The target is a Cajanus cajan F-box/kelch-repeat protein of the At3g06240 family, possibly a single domain of it.

Target sequence: MTITKPCIFVHQGCIGLYFGDSLHWISFNWQTNAYVILAYNLLDSKFYHLNIPGKVELEKYTLCCLRNIRDCLTFCTVMRDENWDYMVDIWEMKEYGVHTSWTKLTSMQVSNKFPGYMLPACSSDDSIIFVNNETGVLATWNARDETLEYRNFDHVV

Starting minibinder: MRRFRFPSNKQIVPEFDPETQIGYIRKYRLDEDGFWREIEDSLRVYRDFDEFLDDLARDIEELVRS

Structure prediction before any mutation:
């Protein structure tokens, strides 16, 4: 929380996320031997660490990323399932900078019908738009129904 | 309202290897196909951690002010 020596990024190829007044990356703190979020605050020109959601072990995930969904810093993980499916977990930091405010929004199993993974991209009203990171296939997720509705492949499913 | 303008097609990715104590700064551009590609000859290598952080901060500031 205090201004400390920033930690080291080791998650190769992780693209930064602009959120609020800071640029964020998924990084690795070699002093604590744990993954963290590295943030550079453009207002005060200082580096900070944020924790990732508790008990997330990054070596077990196929993919993880940071997003801005519903104006929350969002941590998304993908873990491949044994039956060609994968699990997508979505976490929201309800109060920016408050590590205990990480709240899991959803954990959903997605059928592996196409190359790539369905990841959250943006939000509209009470829906979250997912985009396949390789094919561009779109889907809408709604918290009321807790289902993915595919736009471009309805007749294929 | 002081909102920074972040380019949607450029990124800076820092790395500090804890075993070797060498820092790297790589720069990426989003290509027409939607893939991030490392910009040719953009790699900077650092053996001093404070120099690494100073240059990283400067590169980020330049990116958002362009």
């Amino acid at each position: 929380m205090t201004i400390t020596k920033p930690c080291i990024f080791v998650h190769q190829g992780c693209i930064g996320l602009y959120f609020g007044d800071s640029l964020h990356w998924i990084s690795f703190n070699w002093q604590t031997n744990a993954y963290v979020i590295l943030a550079y605050n453009l207002l005060d020109s200082k580096f900070y660490h944020l924790n990732i959601p508790g008990k997330v072990e990054l070596e077990k995930y196929t993919l993880c990323c940071l997003r801005n969904i519903r104006d929350c810093l969002t941590f998304c993980t993908v873990m491949r399932d044994e039956n060609w499916d994968y699990m997508v977990d979505i976490w929201e930091m309800k109060e920016y900078g408050v590590h205990t405010s990480w709240t899991k929004l959803t954990s959903m199993q997605v059928s592996n019908k196409f190359p790539g993974y369905m990841l959250p991209a943006c939000s509209s009203d009470d829906s979250i738009i997912f985009v396949n990171n390789e094919t561009g296939v779109l889907a809408t997720w709604n918290a009321r129904d807790e289902t993915l509705e595919y736009r471009n492949f309805d007749h294929v499913v | 309202m002081r909102r920074f303008r972040f380019p949607s097609n450029k990124q800076i990715v820092p790395e500090f290897d804890p075993e070797t104590q060498i820092g790297y700064i790589r720069k990426y551009r989003l290509d027409e196909d939607g893939f991030w590609r490392e910009i040719e000859d953009s790699l900077r290598v650092y053996r001093d951690f404070d120099e690494f952080l100073d240059d990283l901060a400067r590169d980020i500031e330049e990116l958002v002010r362009s």

All structures and binding outcomes here are computed predictions; none has been measured.

## Trial 1: F6E

F6E is expected to reduce affinity. In the starting design, F6 sits in a binder loop and rests against target Y18 and L42; with glutamate there, no reliable pose is obtained. A charged carboxylate is probably a poor substitute for a phenyl ring on this aromatic and aliphatic surface. The starting design remains the incumbent.

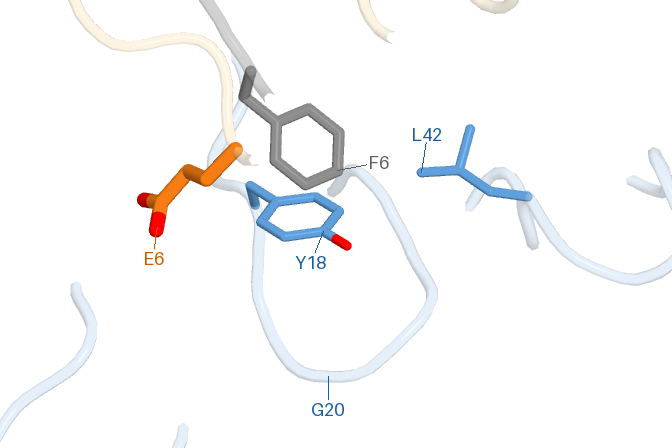
F6E near target Y18, G20 and L42, with the old side chain in gray, the new one in orange and target residues in blue. Each close-up shows one of several predicted models, with close polar atoms joined by dashes; a bond that most other predictions lack is treated as absent in the text.

## Trial 2: Y28G/I60T

With Y28G/I60T, computed binding goes down sharply. Binder Y28, in the second strand, only grazes target I15, whereas I60, in the helix, nestles among target L23, W25 and Y40. The variant cannot be placed with confidence and is discarded. Threonine offers less nonpolar surface and glycine may loosen the strand, but the two effects cannot be separated.

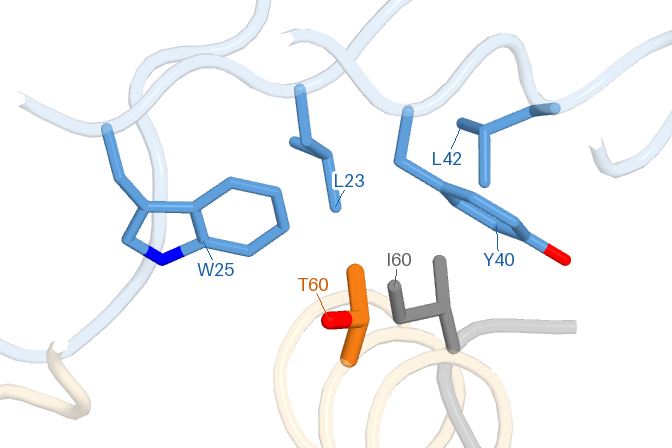
I60T beside target L23, W25, Y40 and L42.

## Trial 3: L56G

L56G ranks far worse than the incumbent. L56 projects from the binder helix onto target F47, and without it the binding mode becomes uncertain. Glycine removes the side chain that covers this ring and also tends to destabilize helices, so either could explain the loss. L56 stays.

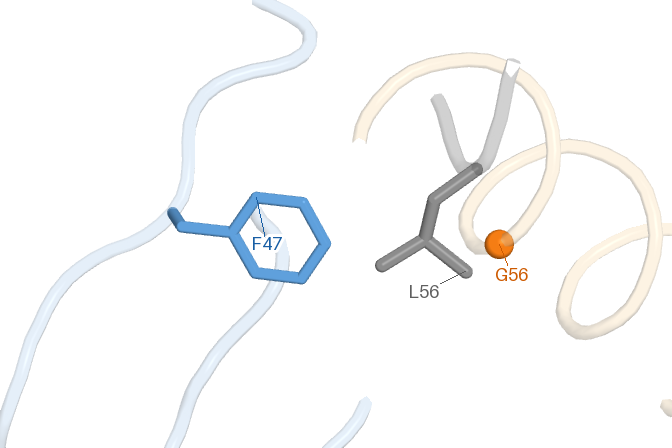
L56G with target F47.

## Trial 4: L53M

L53M is predicted to boost binding. The leucine, in the binder helix, touches target P6 and F47; the methionine keeps F47 as the pose shifts. Binder V13 gains target C14, F49 gains target I3 and A57 gains target F47, while binder F16 loses target I8. The flexible, unbranched methionine may let the helix settle more favorably against the target. This variant becomes the incumbent.

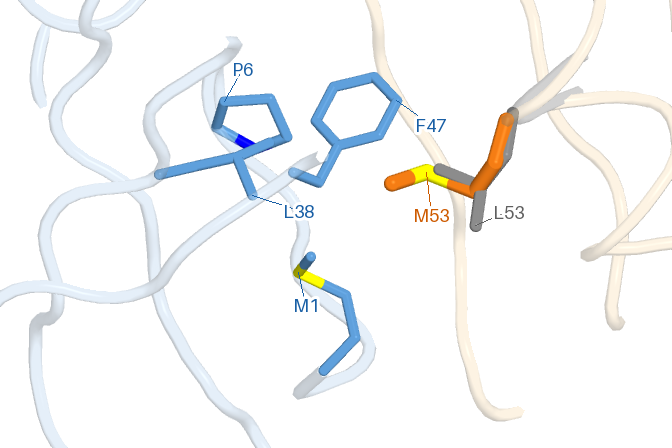
L53M among target M1, P6, L38 and F47.

## Trial 5: F49E

F49E leaves predicted affinity essentially unchanged. In the binder helix, F49 lies against target I3, while the glutamate lies against target K5. The pose moves, bringing binder F16 and F52 onto target I8 and binder M53 onto target P6. These contacts, and perhaps the neighboring positive charge of K5, may offset the lost ring. The mutation is not adopted.

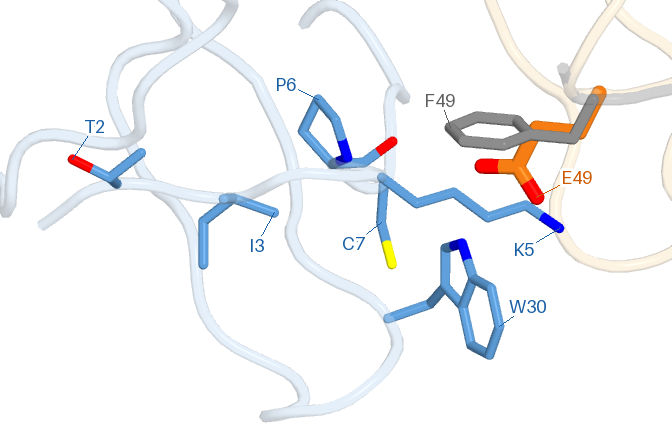
F49E near target I3, K5, P6 and W30.

## Trial 6: I60F

I60F is expected to reduce affinity greatly. The binder's isoleucine fits among target L23, W25 and Y40, but phenylalanine yields no dependable complex. Both side chains are hydrophobic, so the likely problem is shape, with a rigid ring too large for the space. I60 is retained.

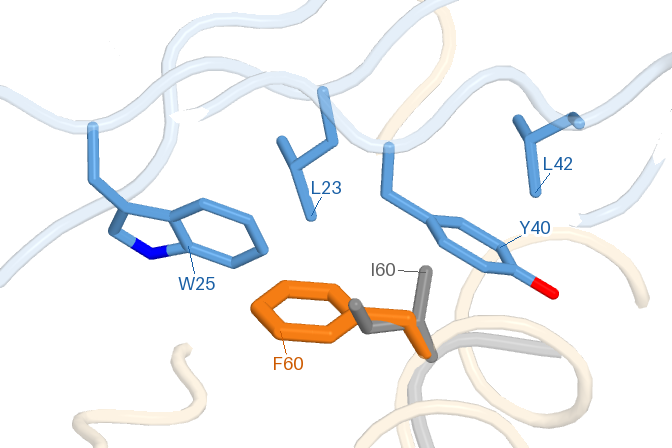
I60F with target L23, W25, Y40 and L42, the variant laid onto the earlier design's pose.

## Trial 7: R3W

Computed binding falls steeply with R3W. R3, in the loop at the binder's N terminus, only brushes target D21, yet the tryptophan variant has no trustworthy pose. Losing a positive charge near the aspartate may matter, although so faint a contact does not explain an effect of this size. The incumbent stands.

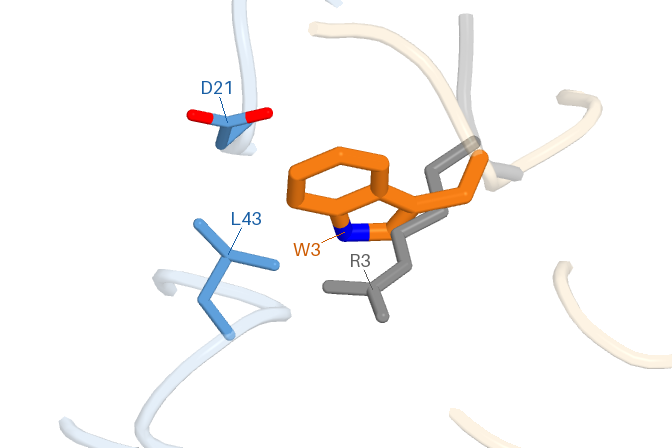
R3W near target D21 and L43.

## Trial 8: P14W/A57M

The P14W/A57M variant ranks much worse. In the incumbent, P14 of the binder's first strand meets target P6, and A57 of the helix lies against target Y40 and F47. With both enlarged, the binder's placement is unresolved. Crowding is plausible at either site, so neither mutation can be singled out, and both are dropped.

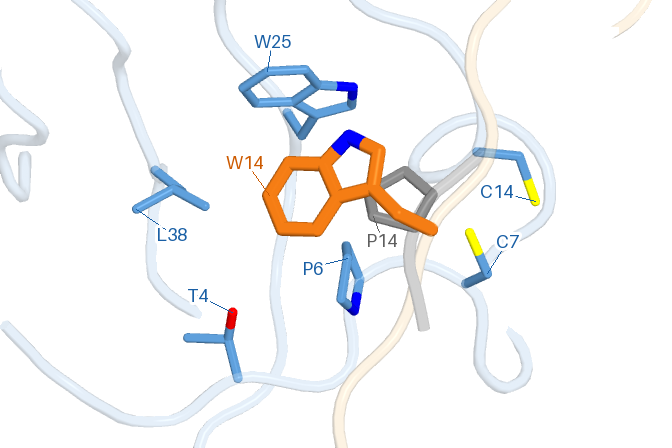
P14W near target P6, C14, W25 and L38, the variant laid onto the earlier design's pose.

## Trial 9: M53A

M53A is predicted to diminish binding substantially. Binder M53 reaches target F47, whereas the alanine variant finds no well-defined pose. Alanine suits a helix, so missing side-chain bulk is the likelier cause. Together with L53M, this suggests that the position needs a nonpolar side chain long enough to reach the ring. M53 is kept.

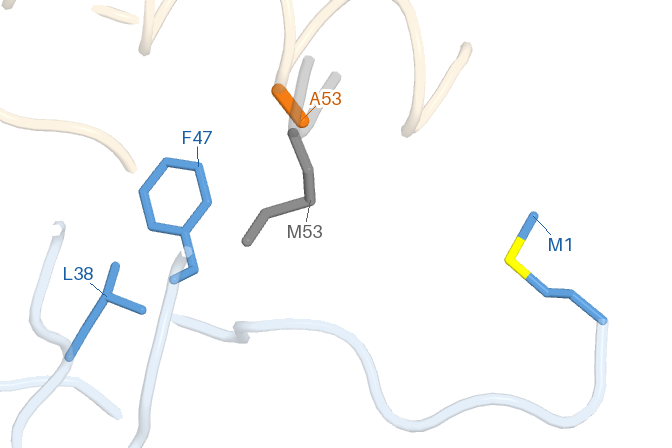
M53A with target M1, L38 and F47.

## Trial 10: Q11S

Computed binding goes up with Q11S. In the incumbent, Q11 of the binder's first strand leans on target I15; serine instead hydrogen-bonds to the backbone of target G16, as the glutamine did in the starting design. The pose shifts, and binder F4 loses a backbone hydrogen bond to target Y18 while binder F49 leaves target I3. A short hydroxyl side chain may make the G16 bond with less conformational cost than a long amide. The incumbent now carries Q11S/L53M.

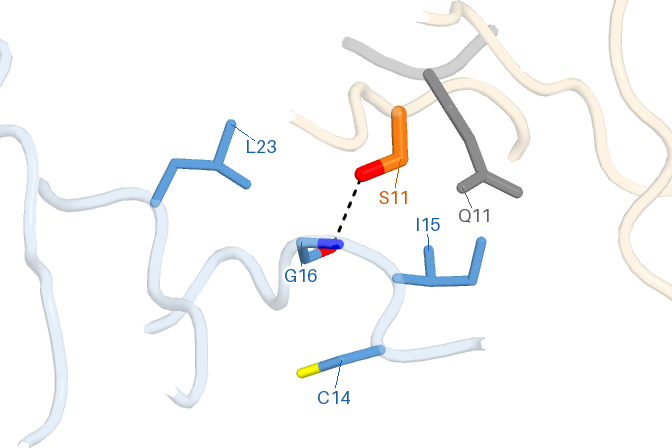
Q11S beside target C14, I15, G16 and L23.

## Trial 11: F4V/V64A

F4V/V64A is expected to enhance affinity. Both smaller side chains keep their partners: V4 in the binder loop still touches target L42 and L43, and A64 near the end of the helix still touches L42. Binder F6 also gains L42, and binder I12 settles against target W25. Less bulk around L42 may permit a closer fit, though the gain cannot be assigned to either mutation alone. Both join the incumbent.

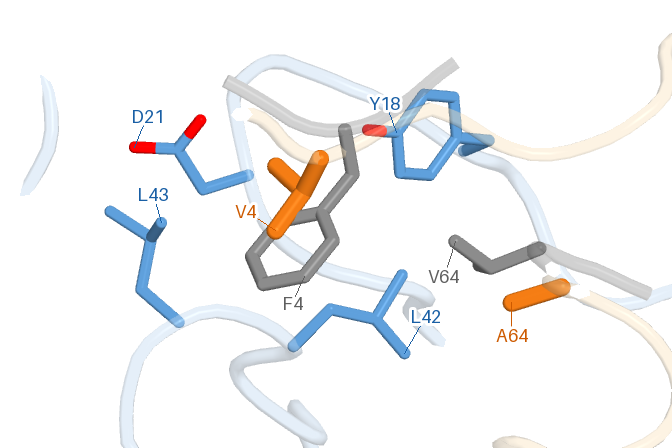
F4V/V64A around target Y18, D21, L42 and L43.

## Trial 12: E61W

E61W ranks far below the incumbent. From the binder helix, E61 hydrogen-bonds to target Y40 and S45 and also lies against the Y40 ring. Tryptophan makes no persistent target contact, and in the shifted pose binder A57 loses target F47 and binder A64 loses target L42. The carboxylate probably anchors the helix by accepting hydrogen bonds from these hydroxyls, which an indole cannot reproduce. E61 stays.

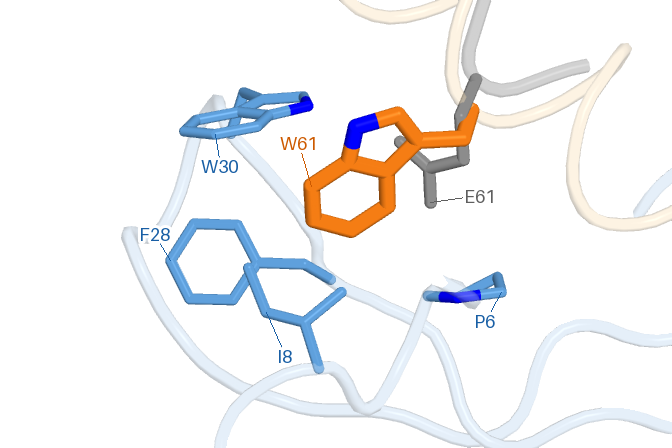
E61W with target P6, I8, F28 and W30, the old binder laid onto the new pose.

## Trial 13: F6W

F6W is predicted to diminish binding. Binder F6 now spans target Y18, L23 and L42, and tryptophan holds Y18 and L23 but lets go of L42. Binder I60 picks up L42, while binder I12 loses its packing against target W25. Since glutamate also fares worse here, the site seems to prefer a nonpolar ring of phenylalanine's size. The incumbent is unchanged.

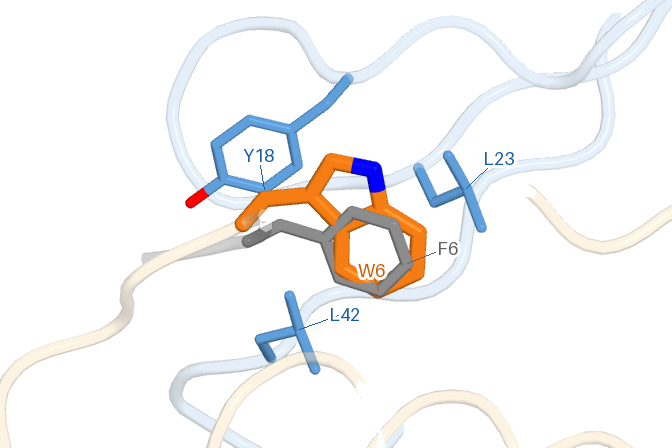
F6W against target Y18, L23 and L42.

## Trial 14: I60L

With I60L, computed binding drops markedly. The leucine keeps target W25 and Y40 but trades L23 for F47. Binder M53 gains target P6, whereas binder I12 no longer lies against W25 and binder A57 loses F47. Leucine matches isoleucine in size and differs in branching, so this result, like that for I60F, points to a site selective for shape. The mutation is rejected.

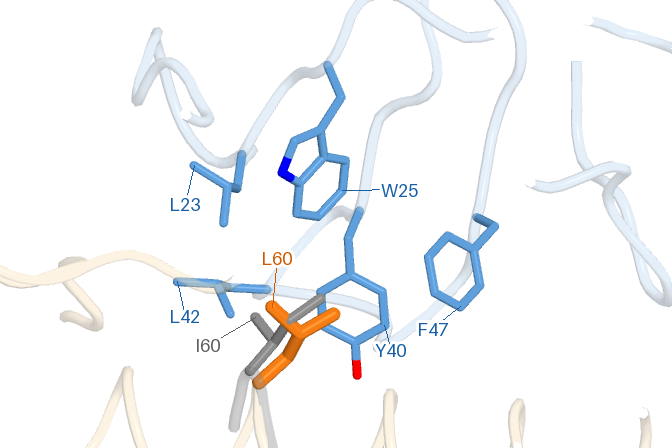
I60L among target L23, W25, Y40, L42 and F47.

## Trial 15: V13S

V13S ranks about level with the incumbent. V13, in the binder's first strand, contacts target C14 and I15, whereas serine hydrogen-bonds to the C14 backbone. Binder I12 also gains a main-chain hydrogen bond with target G16. The polar contacts appear to compensate for the lost nonpolar ones without improving on them, and V13 is kept.

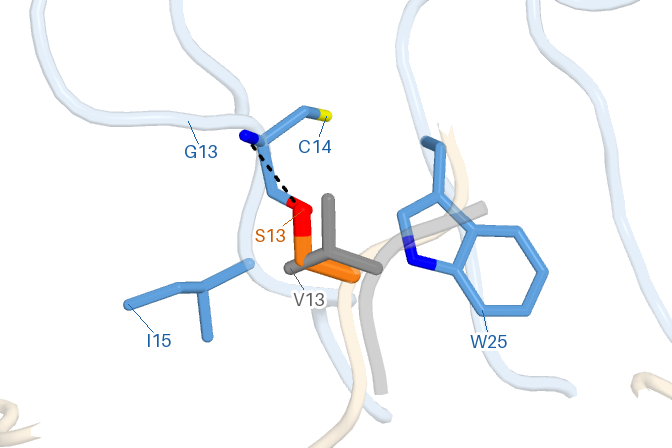
V13S beside target G13, C14, I15 and W25.

## Trial 16: F16I

Predicted binding holds steady with F16I. Binder F16, in the first strand, only skims target K5 and P6, and isoleucine is similarly marginal near target P6, C7 and I8. Neither side chain seems to contribute much in this pose. The mutation is not carried forward.

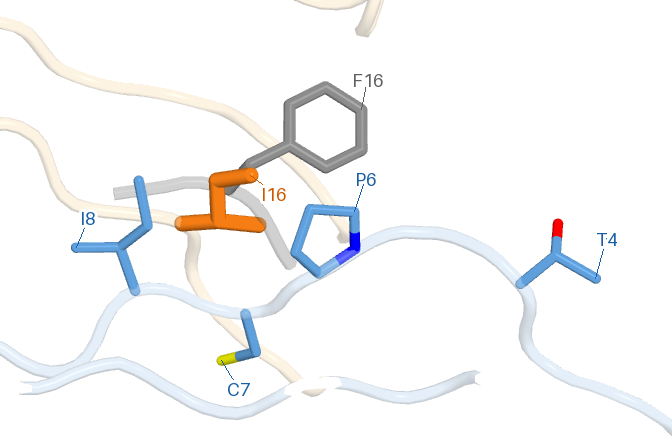
F16I near target T4, P6, C7 and I8.

## Trial 17: R5I/A57W

R5I/A57W is expected to cause a large reduction in affinity. R5, in the binder loop, makes only glancing contact with target Y18 and L42, while binder A57 sits against target Y40 and F47. The variant has no convincing pose and is discarded. As with A57M, a larger residue at 57 could push the helix away, but neither substitution is tested alone, and R5I may contribute.

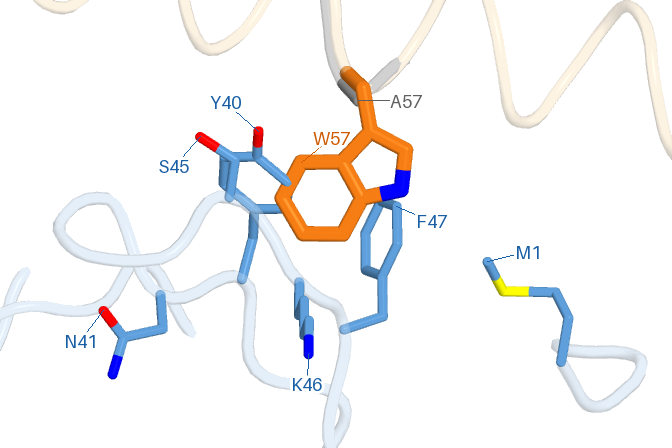
A57W near target Y40, S45 and F47, the variant laid onto the earlier design's pose.

## The final design

The best design carries F4V/Q11S/L53M/V64A. It ranks far better than the starting design, and its interface is predicted with confidence.

Final sequence: MRRVRFPSNKSIVPEFDPETQIGYIRKYRLDEDGFWREIEDSLRVYRDFDEFMDDLARDIEELARS

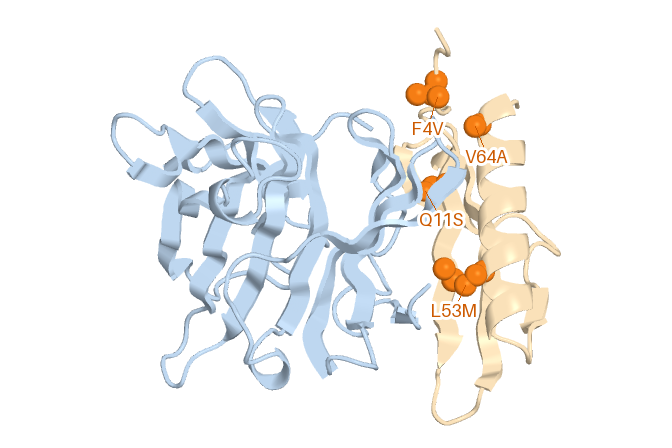
The whole final complex, with the target in pale blue, the binder in pale orange and the side chains that differ from the start as orange spheres.

## What the target wants from a binder

The predictions favor a closely fitted helix over target L23, W25, Y40 and F47. On the binder, this means isoleucine at 60, methionine at 53 and leucine at 56, with glutamate at 61 to hydrogen-bond to target Y40 and S45. Alanine at 57 is the safest choice, although larger residues there are tested only in double mutants.

Around target Y18, L42 and L43, the predictions favor phenylalanine at binder position 6 and, as a pair, the small nonpolar V4 and A64. Along the binder's first strand, they favor serine at 11 for the target G16 backbone, while I12 hydrogen-bonds through its backbone to target W25. Binder P14 also meets W25, P18 meets target W30, and Y28 and W36 meet target I15. Binder positions 13, 16 and 49 tolerate the substitutions tried, without predicted gain.

The changes to avoid are shortening binder residues 53 or 56, reshaping 60, placing a negative charge at 6, and introducing tryptophan at 3, 6 or 61. In these models, added hydrophobic bulk is no substitute for matching the shape and hydrogen-bonding groups of the target.